Mutating an antibody Fv against a bacterial HicB-like antitoxin

The target is a bacterial protein containing a HicB-like antitoxin domain: MKRKKKIKKNIFNYTVIFEPAKEGGFIIHVPALPGCHTQGETLDEAYQMAQDAIYGYIKTLQQMRKEVPIEVGDSIVARIPVKI

The starting antibody Fv is: VH: QVQLVQSGAEVKKPGASVKVSCKASGYTFTYSIISWVRQAPGQGIEWMGWINPGDGKTNYAQKVQGRVTMTTDRSTSTAYMDLRSLRSDDTAVYYCARYNYWGIFGKLYQLSLAVWGQGTTVTVSS VL: DVVMTQSPLSLPVTLGQPASISCRSSQSVVDEFGFNLLNWFQQRPGQSPRRLIYKASTRASGVPDRFSGSGSGTDFTLKISRVEAEDVGFYYCMQGLQGPNTFGGGTKVEIK

This is the structural model for those sequences.
């Protein structure tokens, strides 16, 4: 269960996964923010687009008076090999 | 890579029609609005309209209203701009351009015209 | 329609010197998230426009850092810190908030 926390002016961190797209560039995944999506043509652009999308997501939740998900820094991302 | 590849140059007589194509690749075609603009020789950029490939909705500049039709073909990821009743002042380079975007809660937000086609020269002369 | 006014219309500059281009919109171009939806494009002679700046101050990928954008609301500026020969051409602002998205009249940058 995530802790309830009022959003401050400080920077909050969200885990972002950059998935290379078949057509080139990167698709953005933000595990803590379901329904937040974007992509960029380069990694640098994808990073900037992710910042904008996350900002918009948080602002929308605030306008709806809903709780903003906060990562507490205990997520681990790994690649696990599986033989079939 | 995101690319917009336009059809070749056209020479037309006054009163004819022209249909310019714009084939998109490197992104999800239905997520981004396509804008059409033109640039007459030695002139600035004039917006003609846009089309949303996701729902087919269009918005046309008043100056070309009634003479322009914008369509898309989702199966080929191609946008089309059909300009009818051509006049000599329609002589221009026509560009398609697409927005980059982001989405939240099922809504898409168009941010800037990130990618431009190479241009299609249309010459209208007797 | 939102009217975009650029100045100057013609800007002769000396190589290595700074250049500054102004763009004013007839209405605010700030969206519901506080983003200034103001874009700058460069068009070199005989070429398609290319994006330089979006959101008023965000440099597009691959654009040299001598280009910078500033401003908010209705007043915006594109600066070139040291003009190079390859910077010759036309520069356009565009607002991205209201349909139709409208362009400024352009500024011709040339080396004197």
């Amino acid at each position: 269960m995530k802790r309830k926390k009022k959003i401050k002016k400080n920077i909050f961190n969200y885990t972002v996964i950059f998935e290379p797209a078949k057509e080139g560039g990167f698709i953005i995944h933000v595990p803590a923010l379901p329904g937040c999506h974007t992509q960029g043509e380069t990694l640098d652009e994808a990073y900037q687009m992710a910042q904008d999308a996350i900002y918009g997501y948080i602002k929308t939740l605030q306008q709806m008076r809903k709780e903003v998900p906060i990562e507490v820094g205990d997520s681990i991302v790994a690649r696990i090999p599986v033989k079939i | 890579q995101v690319q917009l590849v336009q059809s070749g140059a056209e020479v037309k007589k006054p009163g004819a029609s022209v249909k310019v194509s714009c084939k998109a690749s490197g992104y999800t075609f239905t997520y981004s609005i396509i804008s059409w603009v033109r640039q007459a020789p030695g002139q600035g950029i004039e917006w003609m309209g846009w089309i949303n490939p996701g729902d087919g909705k269009t918005n046309y500049a008043q100056k070309v209203q009634g003479r322009v039709t914008m369509t898309t073909d989702r199966s080929t990821s191609t946008a089309y701009m059909d300009l009818r009743s051509l006049r000599s002042d329609d002589t221009a380079v026509y560009y398609c351009a697409r927005y980059n975007y982001w989405g939240i809660f099922g809504k898409l937000y168009q941010l800037s015209l990130a990618v431009w086609g190479q241009g299609t020269t249309v010459t209208v002369s007797s | 329609d939102v009217v975009m006014t650029q100045s100057p219309l013609s800007l002769p500059v000396t190589l290595g010197q700074p250049a500054s281009i102004s763009c004013r919109s007839s209405q605010s171009v700030v969206d519901e998230f506080g983003f200034n939806l103001l874009n700058w494009f460069q068009q070199r002679p005989g070429q398609s426009p290319r994006r330089l700046i979006y959101k008023a101050s965000t440099r597009a990928s691959g654009v040299p850092d001598r280009f910078s954008g500033s401003g908010s609301g209705t007043d915006f500026t594109l600066k070139i810190s040291r003009v190079e020969a390859e910077d010759v051409g036309f520069y356009y602002c565009m607002q991205g908030l209201q349909g139709p998205n409208t362009f400024g009249g352009g500024t011709k940058v040339e080396i004197k």

The site spans the target's loop and strand from P34 to E41, a helix from D44 to Q63, and a neighbouring patch around E23. The third VH loop, CDR-H3, lies against target H37 to Q39 and the helix, while VL covers more of that helix. Binder residues carry a VH or VL prefix, and numbering runs sequentially along each chain. All structures and outcomes here are computed predictions, not measurements.

Does VH G103→T damage binding to the target?

Result: It does; predicted binding suffers. The glycine in CDR-H3 forms a backbone-to-backbone hydrogen bond with target H37. The variant cannot be placed reliably, so the cause is uncertain, though threonine's branching near the backbone may suit this loop poorly.

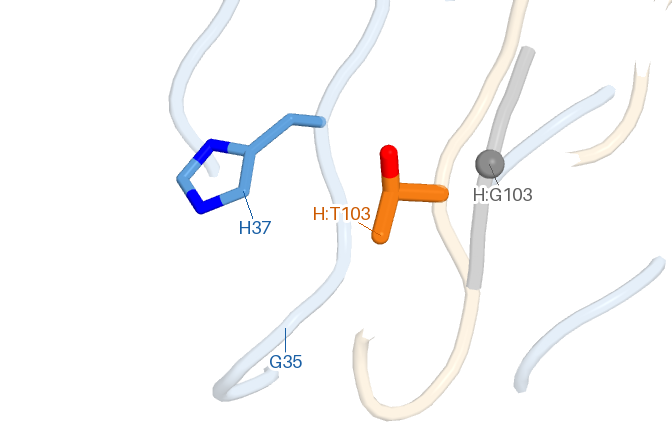
VH G103→T beside target G35 and H37, with the old residue gray, the new one orange and target residues blue. Only one of the repeated predictions is pictured each time, with dashes for its possible hydrogen bonds; the discussion ignores those that don't recur across predictions.

Does VL F33→Y improve, impair or maintain binding?

Result: It likely impairs binding. The CDR-L1 phenylalanine rests against target Y55, G56 and K59. No dependable structure emerges with tyrosine, whose added hydroxyl may be hard to accommodate against the helix.

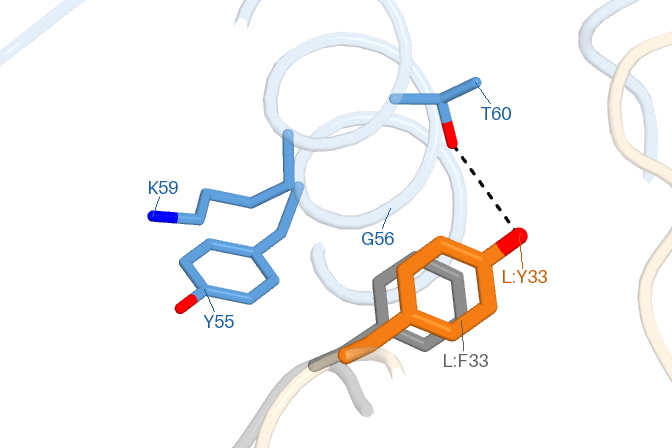
VL F33→Y with target Y55, G56, K59 and T60.

How does a design with VH R98→H, VH G103→D and VL F35→I bind compared with the starting Fv?

Result: It is predicted to bind far more weakly. The original residues supply, respectively, a salt bridge to target E41, the backbone bond to H37, and packing against D52 and Y55. The variant's placement is uncertain, and no single mutation can be blamed.

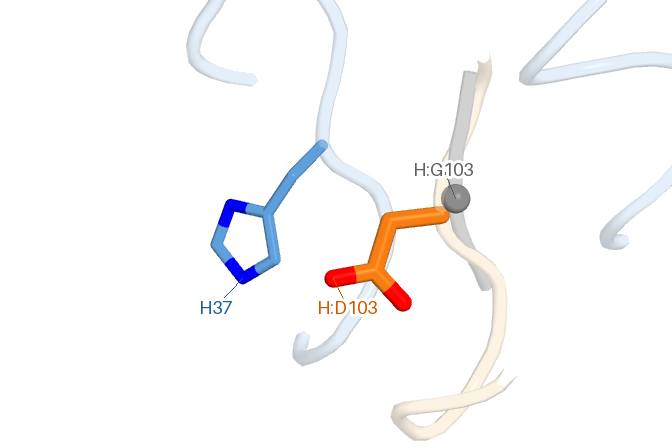
VH G103→D beside target H37.

Does VH T28→A damage binding?

Result: It doesn't; predicted binding improves, and this becomes the working design. In CDR-H1, threonine only grazes target Q39, and alanine only grazes A21 and I27. The benefit may be indirect: VH Y31 now meets target I27 and VH Q110 hydrogen-bonds to target D52, although some packing on target E41 and M49 is lost.

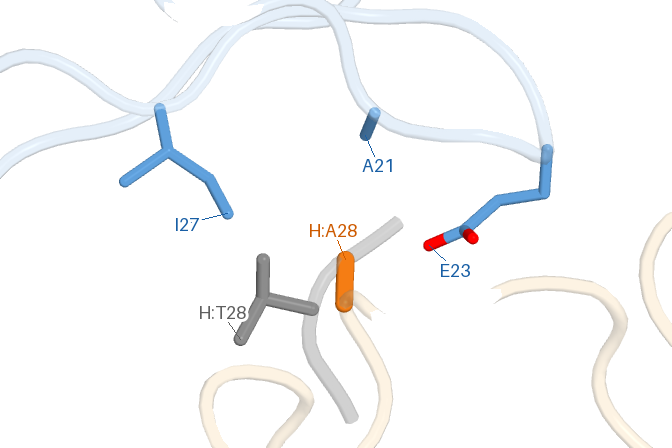
VH T28→A near target A21, E23 and I27, with the old binder laid onto the new pose.

Is VL F35→W expected to improve, impair or maintain binding?

Result: It likely impairs binding severely. This CDR-L1 phenylalanine lies against target D52 and Y55. Tryptophan yields no trustworthy complex, perhaps because its double ring is too large for the space.

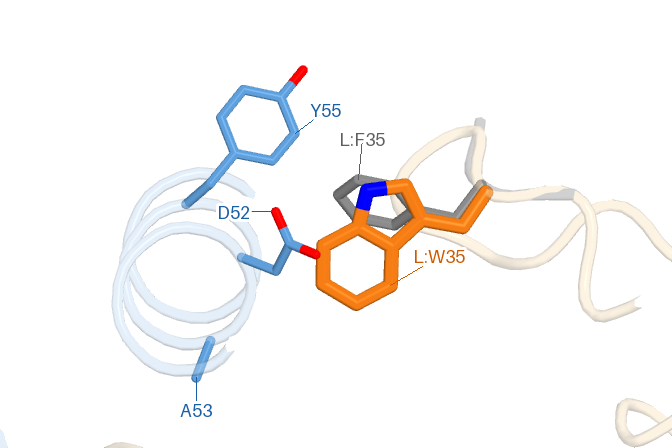
VL F35→W near target D52, A53 and Y55, with the variant laid onto the earlier pose.

How does the VH N100→I variant compare with the working design?

Result: Its predicted binding is about the same, and it is not kept. Isoleucine preserves this CDR-H3 position's packing on target E41 but loses asparagine's hydrogen bond to E45, suggesting that the bond adds little.

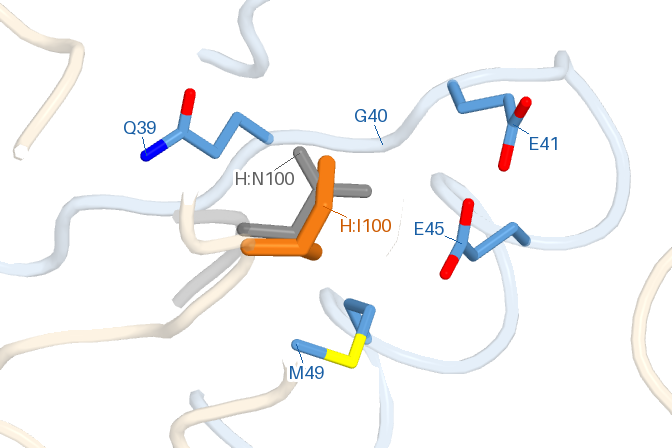
VH N100→I among target Q39, E41, E45 and M49.

Does VL Y54→F harm binding?

Result: It doesn't; modelled binding is stable, and the working design stays unchanged. The framework tyrosine leans on target E45, whereas phenylalanine makes no lasting contact. That packing appears dispensable in this design.

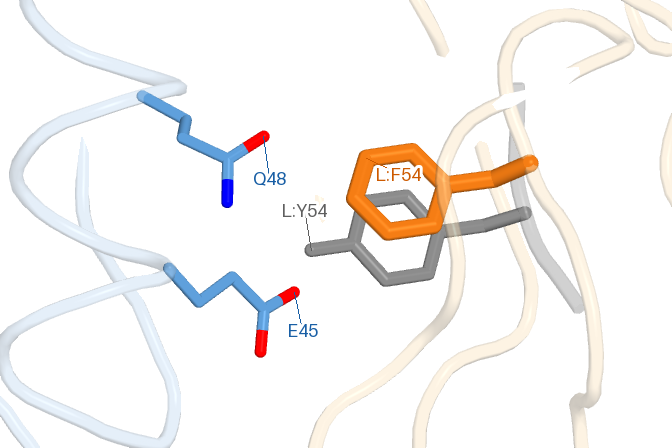
VL Y54→F with target E45 and Q48.

Do VH A28→F and VH W102→F together improve, impair or maintain binding?

Result: They likely improve it, and both are carried forward. VH F28 packs against target G25, F26 and Q39, whereas alanine hardly reaches the target. At VH 102, tryptophan covers target T38, M49, D52 and A53, and the smaller ring keeps only the last two. Elsewhere, VH I104 trades target C36 for T60, and VH Q110 loses its hydrogen bond. Either mutation, or both, could account for the gain.

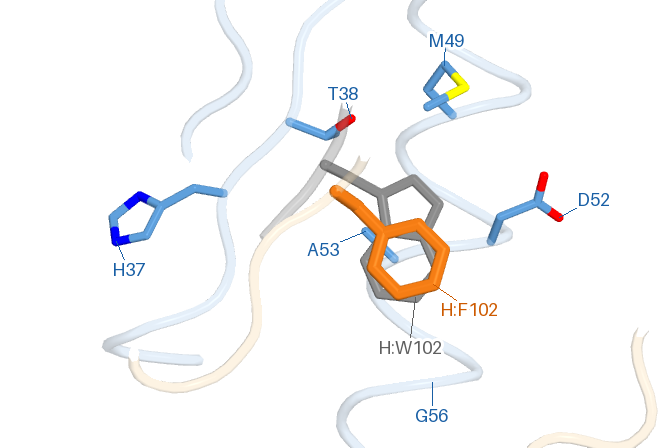
VH W102→F among target T38, M49, D52 and A53.

How does the VH F102→S variant bind relative to the working design?

Result: It is predicted to bind far more weakly. Serine removes the ring that sits against target D52 and A53, and no reliable binding arrangement is found. A large hydrophobic side chain probably anchors this part of CDR-H3.

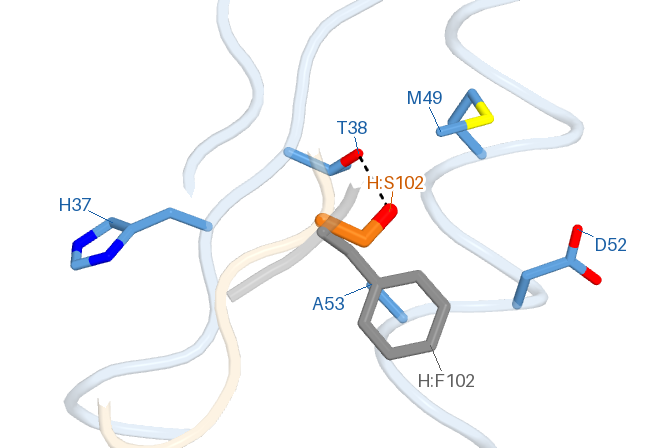
VH F102→S with target H37, T38, M49, D52 and A53.

Do VH G103→R and VH V115→D damage binding?

Result: They don't; predicted binding holds steady, and neither is kept. Arginine retains the backbone bond to target H37, so glycine is not essential there. Aspartate replaces valine's packing on target E41 with a nearby like charge. New backbone bonds from VH G26 and VH Y27 to target E23 may offset that repulsion.

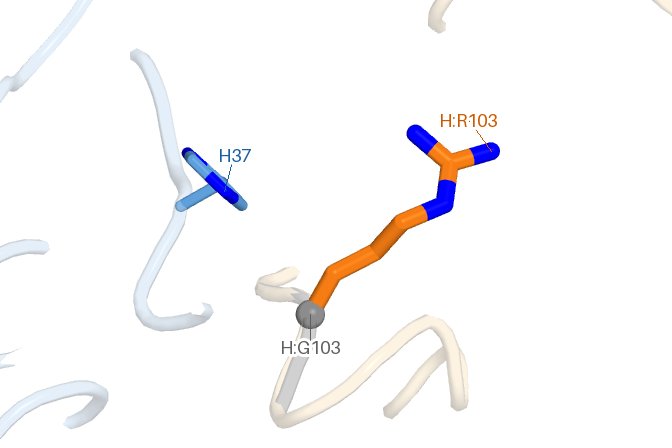
VH G103→R beside target H37.

Does pairing VL Y54→F with VL R59→H improve, impair or maintain binding?

Result: It likely impairs binding. In the current working design, VL Y54 hydrogen-bonds to target Q48; phenylalanine lacks the hydroxyl and rests on E45 instead. In CDR-L2, histidine loses arginine's faint contact with target Q48. The missing hydrogen bond could explain why this differs from the earlier VL Y54→F design, but the two mutations' effects cannot be separated.

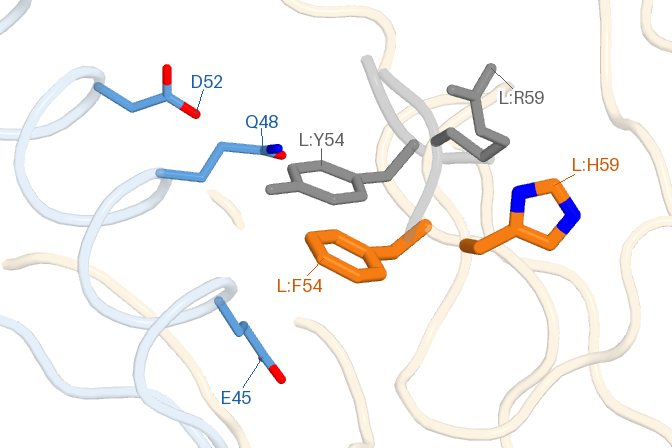
VL Y54→F and VL R59→H near target E45, Q48 and D52.

How does the VL Y54→L variant compare with the working design?

Result: Its computed binding is weaker. Leucine loses the hydrogen bond to target Q48 and finds no stable contact of its own, while several VH contacts shift. This supports a role for tyrosine when it can reach that glutamine.

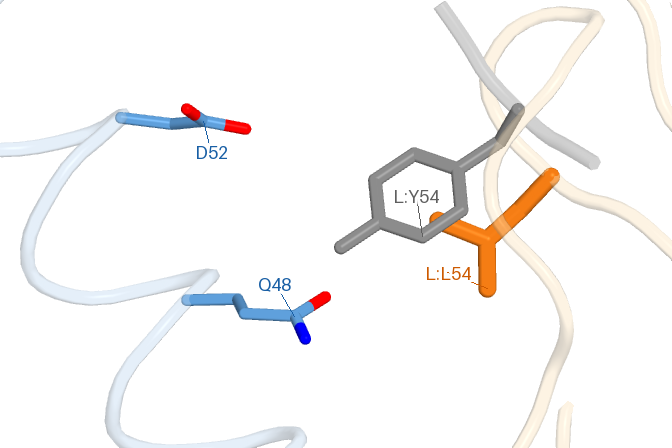
VL Y54→L with target Q48 and D52.

Do VH G26→L, VL F35→I and VL S61→F together damage binding?

Result: They do; predicted binding suffers greatly. VH 26 makes only glancing contacts before and after. VL I35 keeps target Y55 but loses D52, and VL F61 exchanges serine's hydrogen bond to target T42 for packing on D44. The loss fits a preference for phenylalanine at VL 35, although the other mutations may contribute.

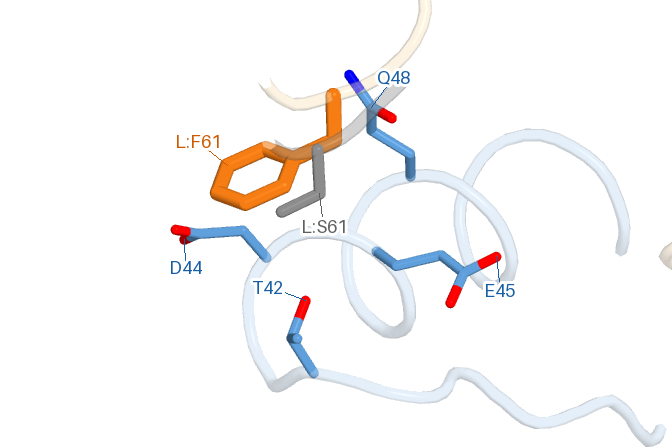
VL S61→F among target T42, D44, E45 and Q48.

Do VH F28→A, VH G103→S and VH Q110→L improve, impair or maintain binding?

Result: They likely improve it, and all three join the working design. Alanine gives up the ring's packing and just brushes target A21, E23 and G24. Serine keeps the backbone bond to target H37, and neither residue at VH 110 holds a steady contact. Meanwhile, VH G26 and VH Y27 gain backbone bonds to target E23, and VH Y31 meets target I27. A resettled CDR-H1 may explain the gain, but no single mutation can be credited.

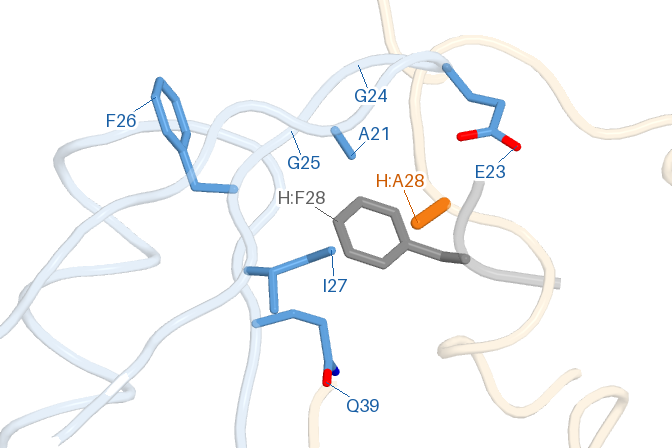
VH F28→A near target A21, E23, G24, G25, F26 and Q39.

How does the VH S103→N variant bind compared with this working design?

Result: It is predicted to bind about equally well, so serine stays. Both residues make the same bond to target H37, consistent with a position that works mainly through its backbone.

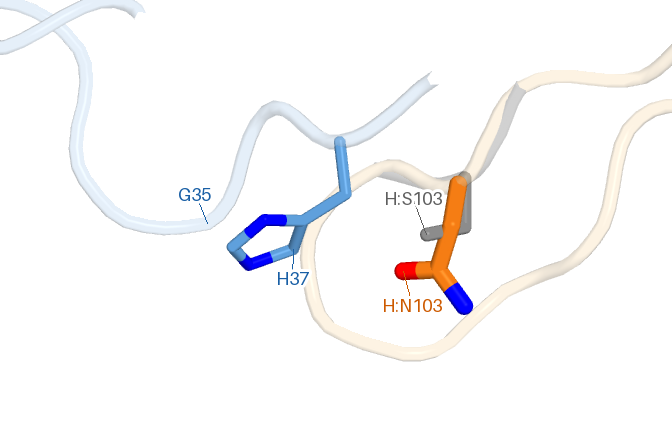
VH S103→N beside target G35 and H37.

Do VH Y27→F, VH F102→E and VH L111→K harm binding?

Result: They do; modelled binding weakens. VH 27 exchanges its backbone bond to target E23 for packing on G25, I27 and Q39. VH E102 still lies against the helix but brings a negative charge close to target D52, and VH K111 loses most of leucine's contact with target M49. Putting charges at two hydrophobic positions is a plausible cause, though no mutation is isolated.

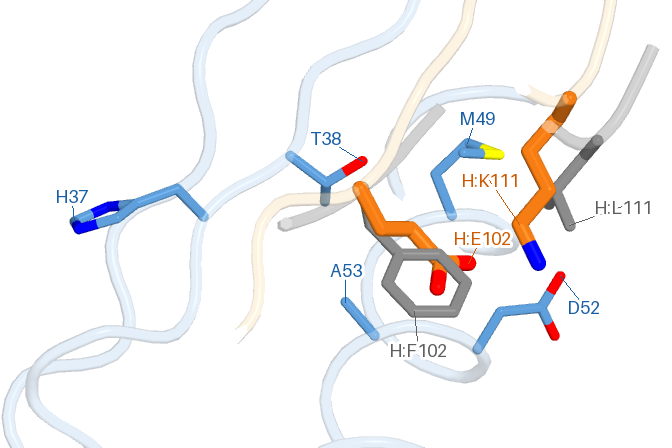
VH F102→E and VH L111→K with target M49, D52 and A53.

The best design overall carries VH T28→A, VH W102→F, VH G103→S and VH Q110→L. Its interface is modelled with confidence, and it is predicted to bind far better than the starting Fv.

Its sequence is: VH: QVQLVQSGAEVKKPGASVKVSCKASGYAFTYSIISWVRQAPGQGIEWMGWINPGDGKTNYAQKVQGRVTMTTDRSTSTAYMDLRSLRSDDTAVYYCARYNYFSIFGKLYLLSLAVWGQGTTVTVSS VL: DVVMTQSPLSLPVTLGQPASISCRSSQSVVDEFGFNLLNWFQQRPGQSPRRLIYKASTRASGVPDRFSGSGSGTDFTLKISRVEAEDVGFYYCMQGLQGPNTFGGGTKVEIK

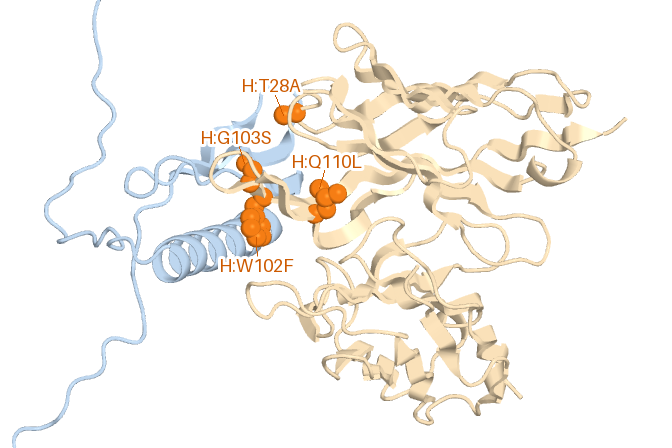
The final complex, with the target pale blue, the binder pale orange and side chains that differ from the start as orange spheres.

Against this target, the predictions favor hydrophobic side chains along the helix. Phenylalanine suits VH 102 against target D52 and A53, and VL 33 and VL 35 around target Y55. VH I104 and VH F105 extend that surface toward target Y57 and T60, though neither is varied here.

Polar contacts surround this packing. VH R98 and VL K55 pair with target E41 and D52, respectively, and tyrosine is favored at VL 54 when it reaches target Q48. Backbone bonds link CDR-H1 to target E23 and CDR-H3 to target G35, H37 and T38. Alanine does better than threonine at VH 28, while serine and asparagine serve about equally at VH 103.

The predictions argue against a small polar residue at VH 102, an added hydroxyl at VL 33, a larger ring at VL 35 and, at least in the starting Fv, threonine at VH 103. More tentatively, they also argue against charges at VH 102 and VH 111.